The target is a cold-shock DNA-binding family protein from Pedobacter.

Target sequence: MPKGKVKWYNAERGFGFIAPEDGTEVLFADSEKFLNELQELQVGSVVNYKVLNHKKGKEATDIQLY

Starting antibody Fv, with heavy (H:) and light (L:) chains each numbered sequentially: VH: QVQLVQSGAEVKKPGSSVKVSCKASGGFYIGFTISWVRQAPGQGLEWMGGIFPARSFANYAQKFQGRVTITADESTSTAYMELSSLRSEDTAVYYCARQRIVTSQDDDDVAFAIDIWGQGTTVTVSS VL: QSALTQPASVSASPGQSITISCTGTSSDIGGDLSASWYQQHPGKAPKLLIFDVNKRPSGVSHRFSGSKSGNTASLTISGLQAEDEADYYCSSAGNILQQVFGTGTKVTVL

Modelled complex:
Amino acid sequence: MPKGKVKWYNAERGFGFIAPEDGTEVLFADSEKFLNELQELQVGSVVNYKVLNHKKGKEATDIQLY
Amino acid sequence: QVQLVQSGAEVKKPGSSVKVSCKASGGFYIGFTISWVRQAPGQGLEWMGGIFPARSFANYAQKFQGRVTITADESTSTAYMELSSLRSEDTAVYYCARQRIVTSQDDDDVAFAIDIWGQGTTVTVSS
Amino acid sequence: QSALTQPASVSASPGQSITISCTGTSSDIGGDLSASWYQQHPGKAPKLLIFDVNKRPSGVSHRFSGSKSGNTASLTISGLQAEDEADYYCSSAGNILQQVFGTGTKVTVL
């Protein structure tokens, strides 16, 4: 599974961005795409995720703490 | 390949409003914002505010809070900036600009950079 | 809220190196906050020159370099050329919807 770090997060709006460990394109991270035991995306968290490729960019799904 | 194309020049009277459009020819991408930056004649760049189109989330510089409204229409890939209660000191070139979130290699970090600028829209406020 | 402070102008002869400073507070540009630099020729939109303190986008000459120490970011132009005559702006952003620009520096090539 890909691994990366949550680098920016707006808790009020429930979204942020993940910087992939391999240095590839940043991913949009929606708090609704976290697995059920997480309440809040936190800056600096190391996470595993799956990549969903949209026509309009990349999104991380199934996000969980590493 | 991606361009930001702005609406044409405007001449306005004090007290009126102006609405400038900014079309992203490649569409809006998840993971970037559209900022609005102005430049009065002979002056520097001044950030006014921006919008994250994927979530219709806008924020404004304190100086413009209450006078500026920034919106985006995803179906037309167009952002808008409306400035109300115009004064002569609002005479400026208004730019839209794409801020991209890029990966920093040193700490698995992200950085913020404006990588694409619109051509600018001249707004003249005169009696 | 306040603009980052830059010198109003810098001039040098072709082939020389110049350094442009960009200073704010710890909350404006200090710490891990990202700094960027923009070049603007007269009558044109700005162009990205340096991002993330010291990184060059594709197509930007290696003559441009950036650094940051404390609350001051610096842009260095080595091997100054006539086409480098322009206005230069630093910028800092700690958030995708929050940004501040420097006061701008006019570079004159003598």

All structures and effects on binding described here are computational predictions, not laboratory measurements.

The first variant changes H:phenylalanine 52 and H:phenylalanine 57 to tryptophan. In the starting design, which is the initial reference, H:Phe52 rests on target Phe15, Phe17 and Phe28, and H:Phe57 on target Arg13 and Phe15. The variant is inferior by the score. No reliable binding geometry emerges, possibly because the larger rings crowd each other around target Phe15.

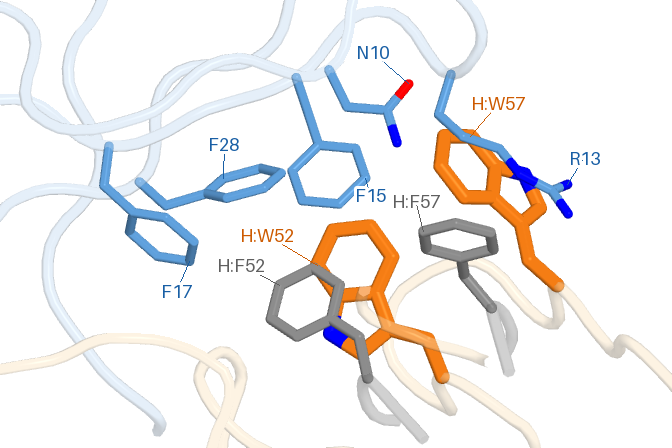
H:Phe52 and H:Phe57 (old side chains, gray) changed to tryptophan (new, orange), beside target Asn10, Arg13, Phe15, Phe17 and Phe28 (blue). Each close-up shows one of several predicted models, with close polar atoms joined by dashes; only those that persist from model to model count as bonds in the text.

H:valine 110 to phenylalanine is paired with L:isoleucine 96 to glutamine. The valine touches target Lys7 and Val26, and the isoleucine target Trp8, Phe15 and Phe17. The calculation disfavors the pair and cannot place the antibody with confidence. An amide may be a poor partner for the aromatic rings, or phenylalanine may be too bulky at H:110.

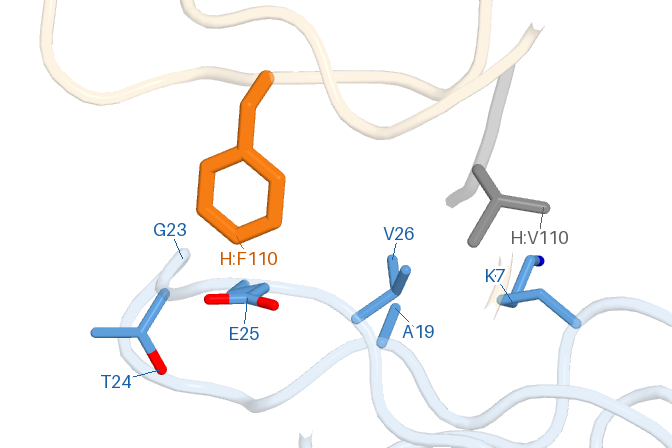
H:Val110 to phenylalanine, overlaid on the reference pose, with target Lys7, Ala19 and Val26.

Another variant takes H:tyrosine 29 to lysine and H:valine 110 to leucine. The tyrosine lies against target Lys56, and the valine against target Lys7 and Val26. This design is superior by the score and becomes the reference. H:Lys29 still meets target Lys56, while H:Leu110 retains only target Lys7, so these contacts do not explain the gain.

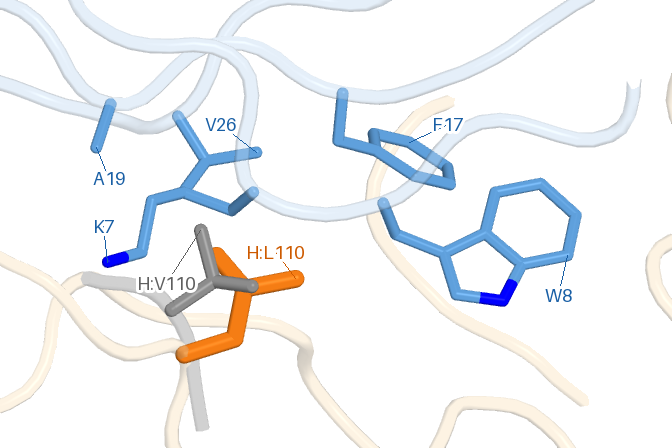
H:Val110 to leucine, with target Lys7, Trp8, Phe17, Ala19 and Val26.

H:phenylalanine 57 and H:isoleucine 101 both change to leucine. The former now contacts target Trp8, Arg13 and Phe15, and the latter target Phe17 and Val26. The result is disfavored, and its binding geometry is uncertain. A flat ring may suit H:57 better, though the altered branching at H:101 could also matter.

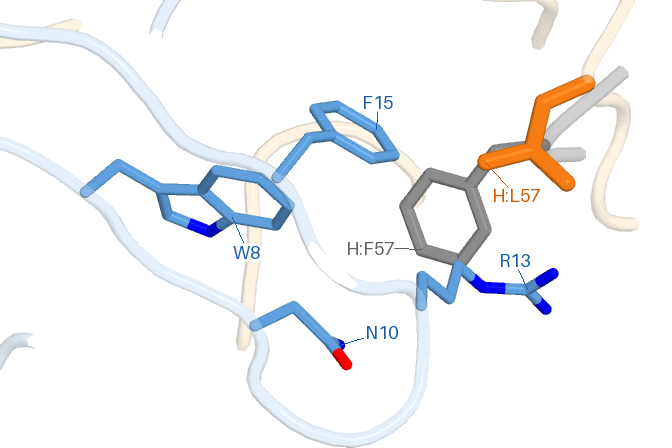
H:Phe57 to leucine, with target Trp8, Asn10, Arg13 and Phe15.

H:phenylalanine 52 to tryptophan returns, with H:phenylalanine 57 to tyrosine and H:aspartate 107 to glutamine. The two rings together cover target Trp8, Arg13, Phe15, Phe17 and Phe28, while the aspartate has no stable contact. By the score this variant is far inferior, and it yields no dependable complex. Both variants with H:Trp52 lose, which suggests limited room there, although neither isolates that mutation.

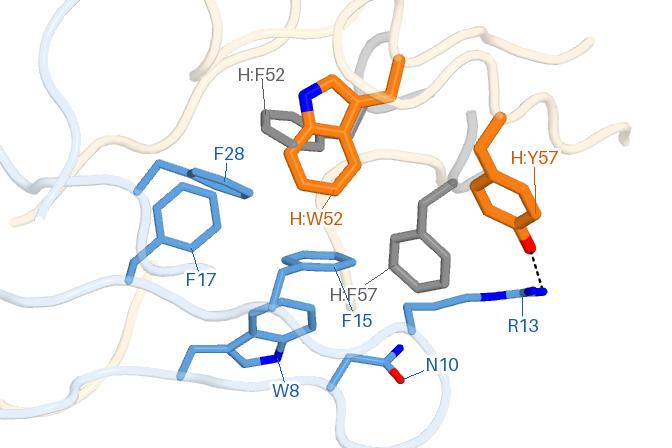
H:Phe52 to tryptophan and H:Phe57 to tyrosine, with target Trp8, Arg13, Phe15, Phe17 and Phe28.

H:isoleucine 30 to histidine accompanies L:isoleucine 96 to valine. H:Ile30 sits against target Phe28 and Lys56, sharing a backbone hydrogen bond with the lysine, and L:Ile96 touches target Trp8 and Phe17. The calculation strongly disfavors the variant and leaves its placement unresolved. Either mutation could reduce the nonpolar cover over the target's rings.

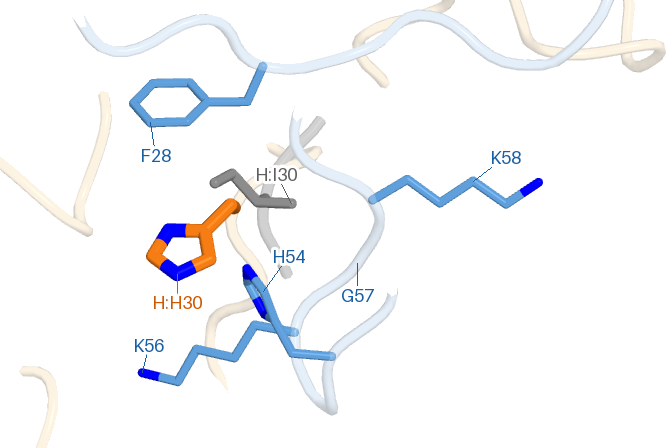
H:Ile30 to histidine, overlaid on the reference pose, with target Phe28, His54 and Lys56.

Next come H:arginine 55 to tyrosine and H:valine 102 to proline. The arginine lies across target Phe15 and Phe28 and forms a salt bridge with target Asp30, while the valine only grazes target Val26. The outcome is far inferior by the score, with no trustworthy geometry. Losing the charge pair is a plausible cause, and proline may also distort CDR-H3.

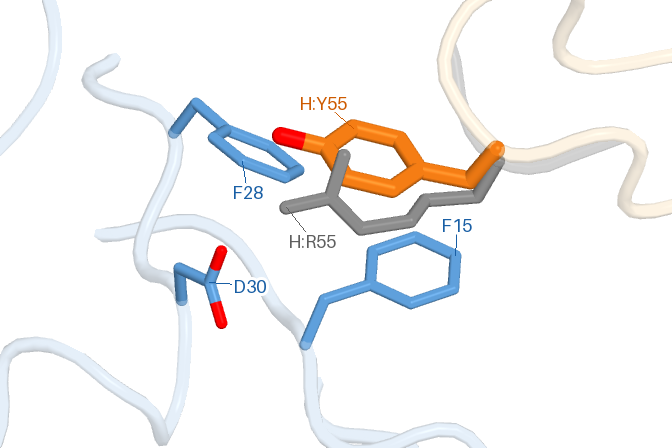
H:Arg55 to tyrosine, overlaid on the reference pose, with target Phe15, Phe28 and Asp30.

One variant combines H:phenylalanine 57 to tyrosine, H:aspartate 108 to threonine and L:isoleucine 96 to asparagine. H:Phe57 and L:Ile96 both contact target Trp8 and its neighboring rings, while H:Asp108 makes a salt bridge with target Lys5 and a backbone hydrogen bond to target Lys7. The combination is disfavored. H:Tyr57 keeps target Arg13 and Phe15 but loses Trp8, L:Asn96 only brushes that tryptophan, and H:Thr108 has no steady partner. These losses probably outweigh a new contact between H:Ile30 and target His54.

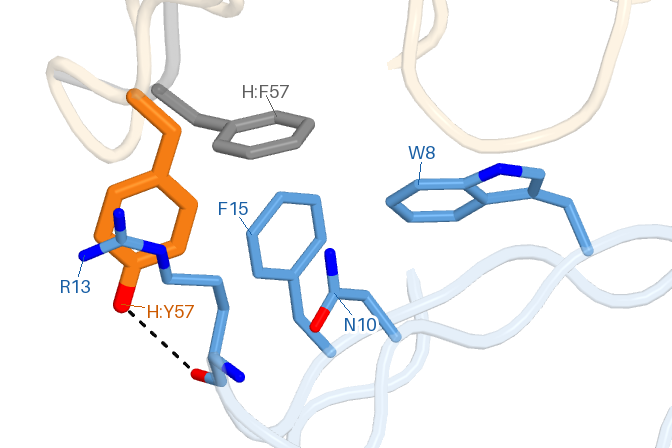
H:Phe57 to tyrosine, with target Trp8, Asn10, Arg13 and Phe15.

H:phenylalanine 52 to proline is tried with H:aspartate 109 to serine. The ring spans target Phe15, Phe17 and Phe28, whereas the aspartate now hardly reaches target Lys7. The variant scores as inferior. H:Pro52 keeps only target Phe15, H:Ser109 remains marginal, and the antibody shifts. It gains contacts with target Arg13 and His54, but H:Phe57 leaves target Trp8 and Phe15, and L:Asn95 loses its hydrogen bond to that tryptophan. H:Phe52 may therefore help set the whole orientation.

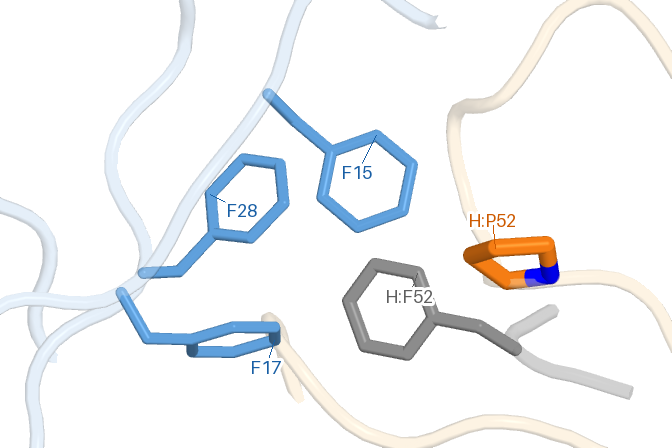
H:Phe52 to proline, with target Phe15, Phe17 and Phe28.

H:phenylalanine 28 to tyrosine and H:arginine 100 to glutamine alter, respectively, a residue that skims target Lys56 and one without a stable contact. The calculation disfavors the pair. No reliable complex is predicted, and the sparse original contacts offer no explanation.

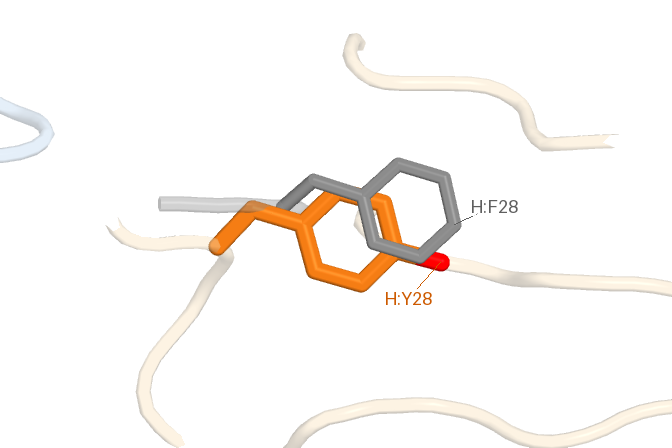
H:Phe28 to tyrosine, with no target residue near enough to be drawn.

H:glycine 31 to alanine, H:arginine 55 to serine and H:arginine 100 to histidine come together. H:Gly31 just reaches target Phe17, H:Arg55 engages target Phe15, Phe28 and Asp30, and H:Arg100 has no regular partner. This design is strongly disfavored, and its position on the target is uncertain. As with tyrosine at H:55, the missing positive charge is a likely contributor.

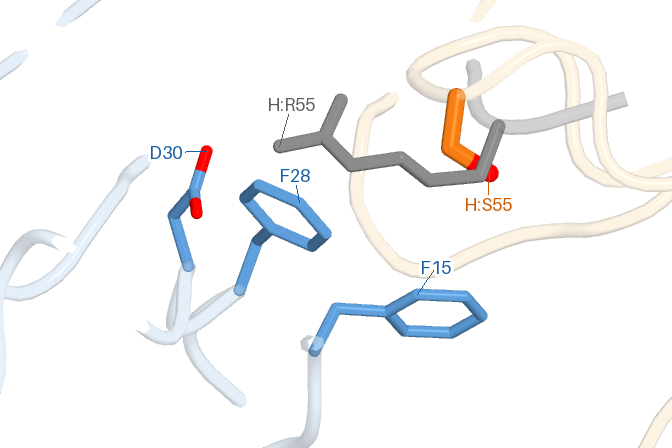
H:Arg55 to serine, with target Phe15, Phe28 and Asp30.

H:arginine 100 to alanine is combined with H:leucine 110 to lysine. Of the two, only the leucine steadily touches the target, at Lys7. The score marks the variant as far inferior, and no convincing complex results. A lysine placed beside target Lys7 may be repelled by the like charge.

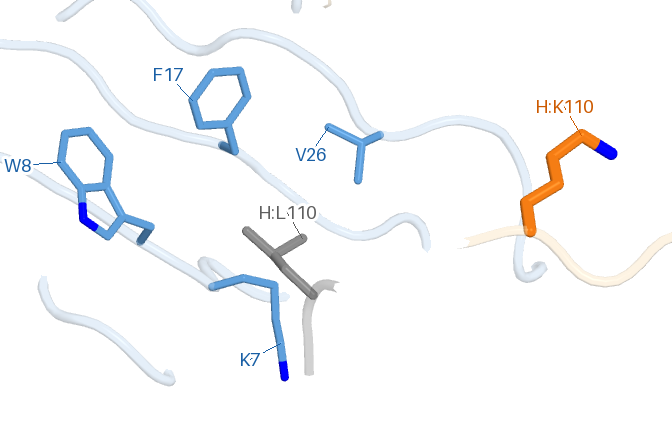
H:Leu110 to lysine, overlaid on the reference pose, with target Lys7, Trp8, Phe17 and Val26.

H:glycine 31 to leucine is paired with H:arginine 55 to lysine. The glycine grazes target Phe17, and the arginine contacts target Phe15, Phe28 and Asp30. Favored by the calculation, this variant becomes the reference. H:Leu31 rests on target Phe17 and Val26, and H:Lys55 preserves both the ring contacts and the salt bridge, although H:Thr103 loses its hydrogen bond to the backbone of target Thr24. The gain plausibly reflects added nonpolar contact with the charge pair intact.

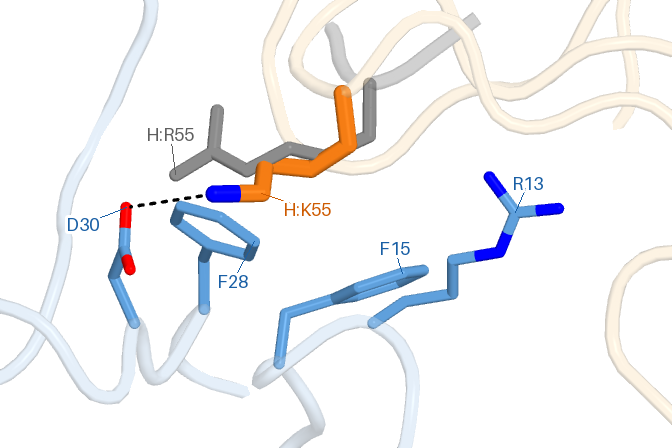
H:Arg55 to lysine, with target Arg13, Phe15, Phe28 and Asp30.

The next mutations are H:threonine 103 to tyrosine and L:isoleucine 96 to leucine. The threonine lightly touches target Thr24, Glu25 and Val26, and the isoleucine meets target Trp8 and Phe17. The variant is superior by the score, so both are carried forward. H:Tyr103 lies against target Lys7 and Ala19, L:Leu96 adds target Phe15, and H:Leu110 picks up target Trp8. Leucine may fit these rings better than the shorter or polar residues tried at L:96, though its share of the gain is unknown.

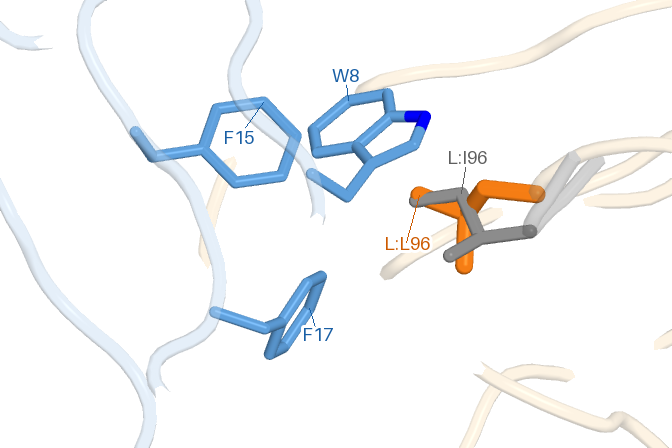
L:Ile96 to leucine, with target Trp8, Phe15 and Phe17.

H:isoleucine 30 to tyrosine joins H:arginine 100 to phenylalanine and L:leucine 33 to arginine. In the current reference, H:Ile30 contacts target Phe28, Lys56, Gly57 and Glu59, H:Arg100 forms a salt bridge with target Glu25, and L:Leu33 has no stable contact. The calculation favors the variant, making it the reference. H:Tyr30 keeps the backbone bond to target Lys56, reaches target His54 and hydrogen-bonds to target Glu59. Neither H:Phe100 nor L:Arg33 engages the target steadily, and H:Leu110 loses target Trp8. The tyrosine's ring and hydroxyl offer a possible explanation, but the other mutations may contribute.

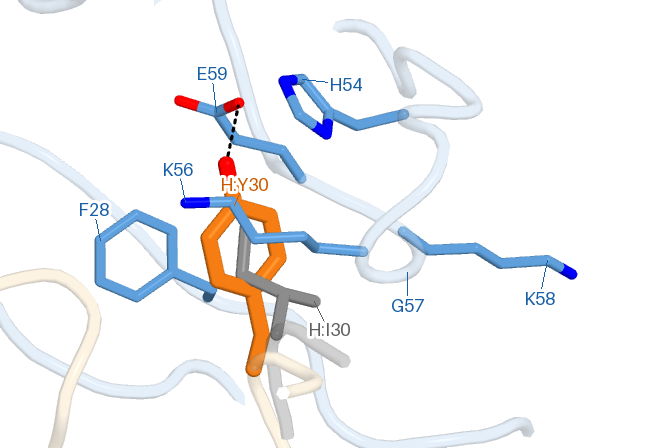
H:Ile30 to tyrosine, with target Phe28, His54, Lys56, Gly57 and Glu59.

H:phenylalanine 52 to methionine is tried with H:aspartate 108 to tyrosine. The ring covers target Phe15, Phe17 and Phe28, and the aspartate now holds target Lys7 through a salt bridge and a backbone hydrogen bond. The result is far inferior by the score. H:Met52 reaches the same rings, but H:Tyr108 only skims target Lys5 and Lys7, and H:Lys55 and H:Ser56 lose their backbone hydrogen bonds to target Arg13. The lost polar interactions may be responsible, perhaps along with the loss of ring-to-ring packing.

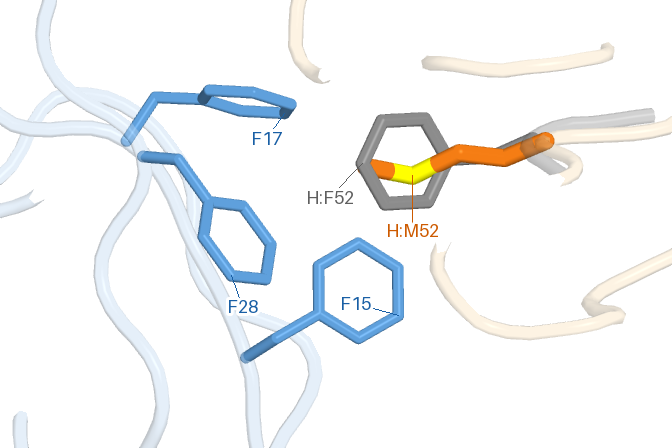
H:Phe52 to methionine, with target Phe15, Phe17 and Phe28.

H:tyrosine 30 to isoleucine, a reversion, accompanies H:phenylalanine 52 to leucine. The tyrosine engages target Phe28, His54, Lys56, Gly57 and Glu59, and the phenylalanine target Phe15, Phe17 and Phe28. The calculation disfavors this pair. H:Ile30 gives up target His54, Gly57 and the hydrogen bond to Glu59, H:Leu52 retains only target Phe17, and H:Leu31 trades target Glu25 and Val26 for Phe28. The smaller side chains appear to cover the surface less fully.

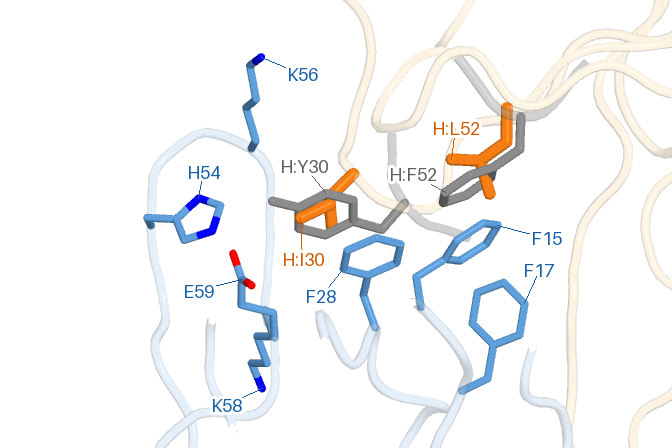
H:Tyr30 to isoleucine and H:Phe52 to leucine, with target Phe15, Phe17, Phe28, His54, Lys56 and Glu59.

The best design overall carries H:Lys29, H:Tyr30, H:Leu31, H:Lys55, H:Phe100, H:Tyr103, H:Leu110, L:Arg33 and L:Leu96. It is far superior to the start by the score, and its interface is predicted with confidence.

Final sequence: VH: QVQLVQSGAEVKKPGSSVKVSCKASGGFKYLFTISWVRQAPGQGLEWMGGIFPAKSFANYAQKFQGRVTITADESTSTAYMELSSLRSEDTAVYYCARQFIVYSQDDDDLAFAIDIWGQGTTVTVSS VL: QSALTQPASVSASPGQSITISCTGTSSDIGGDRSASWYQQHPGKAPKLLIFDVNKRPSGVSHRFSGSKSGNTASLTISGLQAEDEADYYCSSAGNLLQQVFGTGTKVTVL

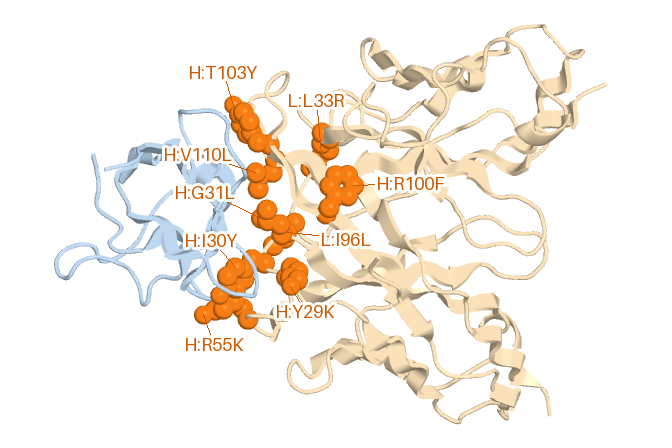
The final complex, with the target pale blue, the antibody pale orange and side chains that differ from the start as orange spheres.

The predictions favor a binder that covers the target's aromatic face of Trp8, Phe15, Phe17 and Phe28 with well-fitted nonpolar side chains: phenylalanine at H:52 and H:57, leucine at H:31, H:110 and L:96, and isoleucine at H:101. Around this core, they favor a long, positive side chain at H:55 for target Asp30, aspartate at H:108 for target Lys7, and tyrosine at H:30 for target His54 through Glu59. The best model also retains H:Glu74 paired with target Lys56 and L:Asn95 hydrogen-bonded to target Trp8.

Because every mutation comes with others, individual preferences remain inferences. On that basis, the predictions argue against replacing H:Phe52 or H:Phe57, removing the charge at H:55 or H:108, placing histidine at H:30, using a short or polar residue at L:96, and putting lysine or phenylalanine at H:110.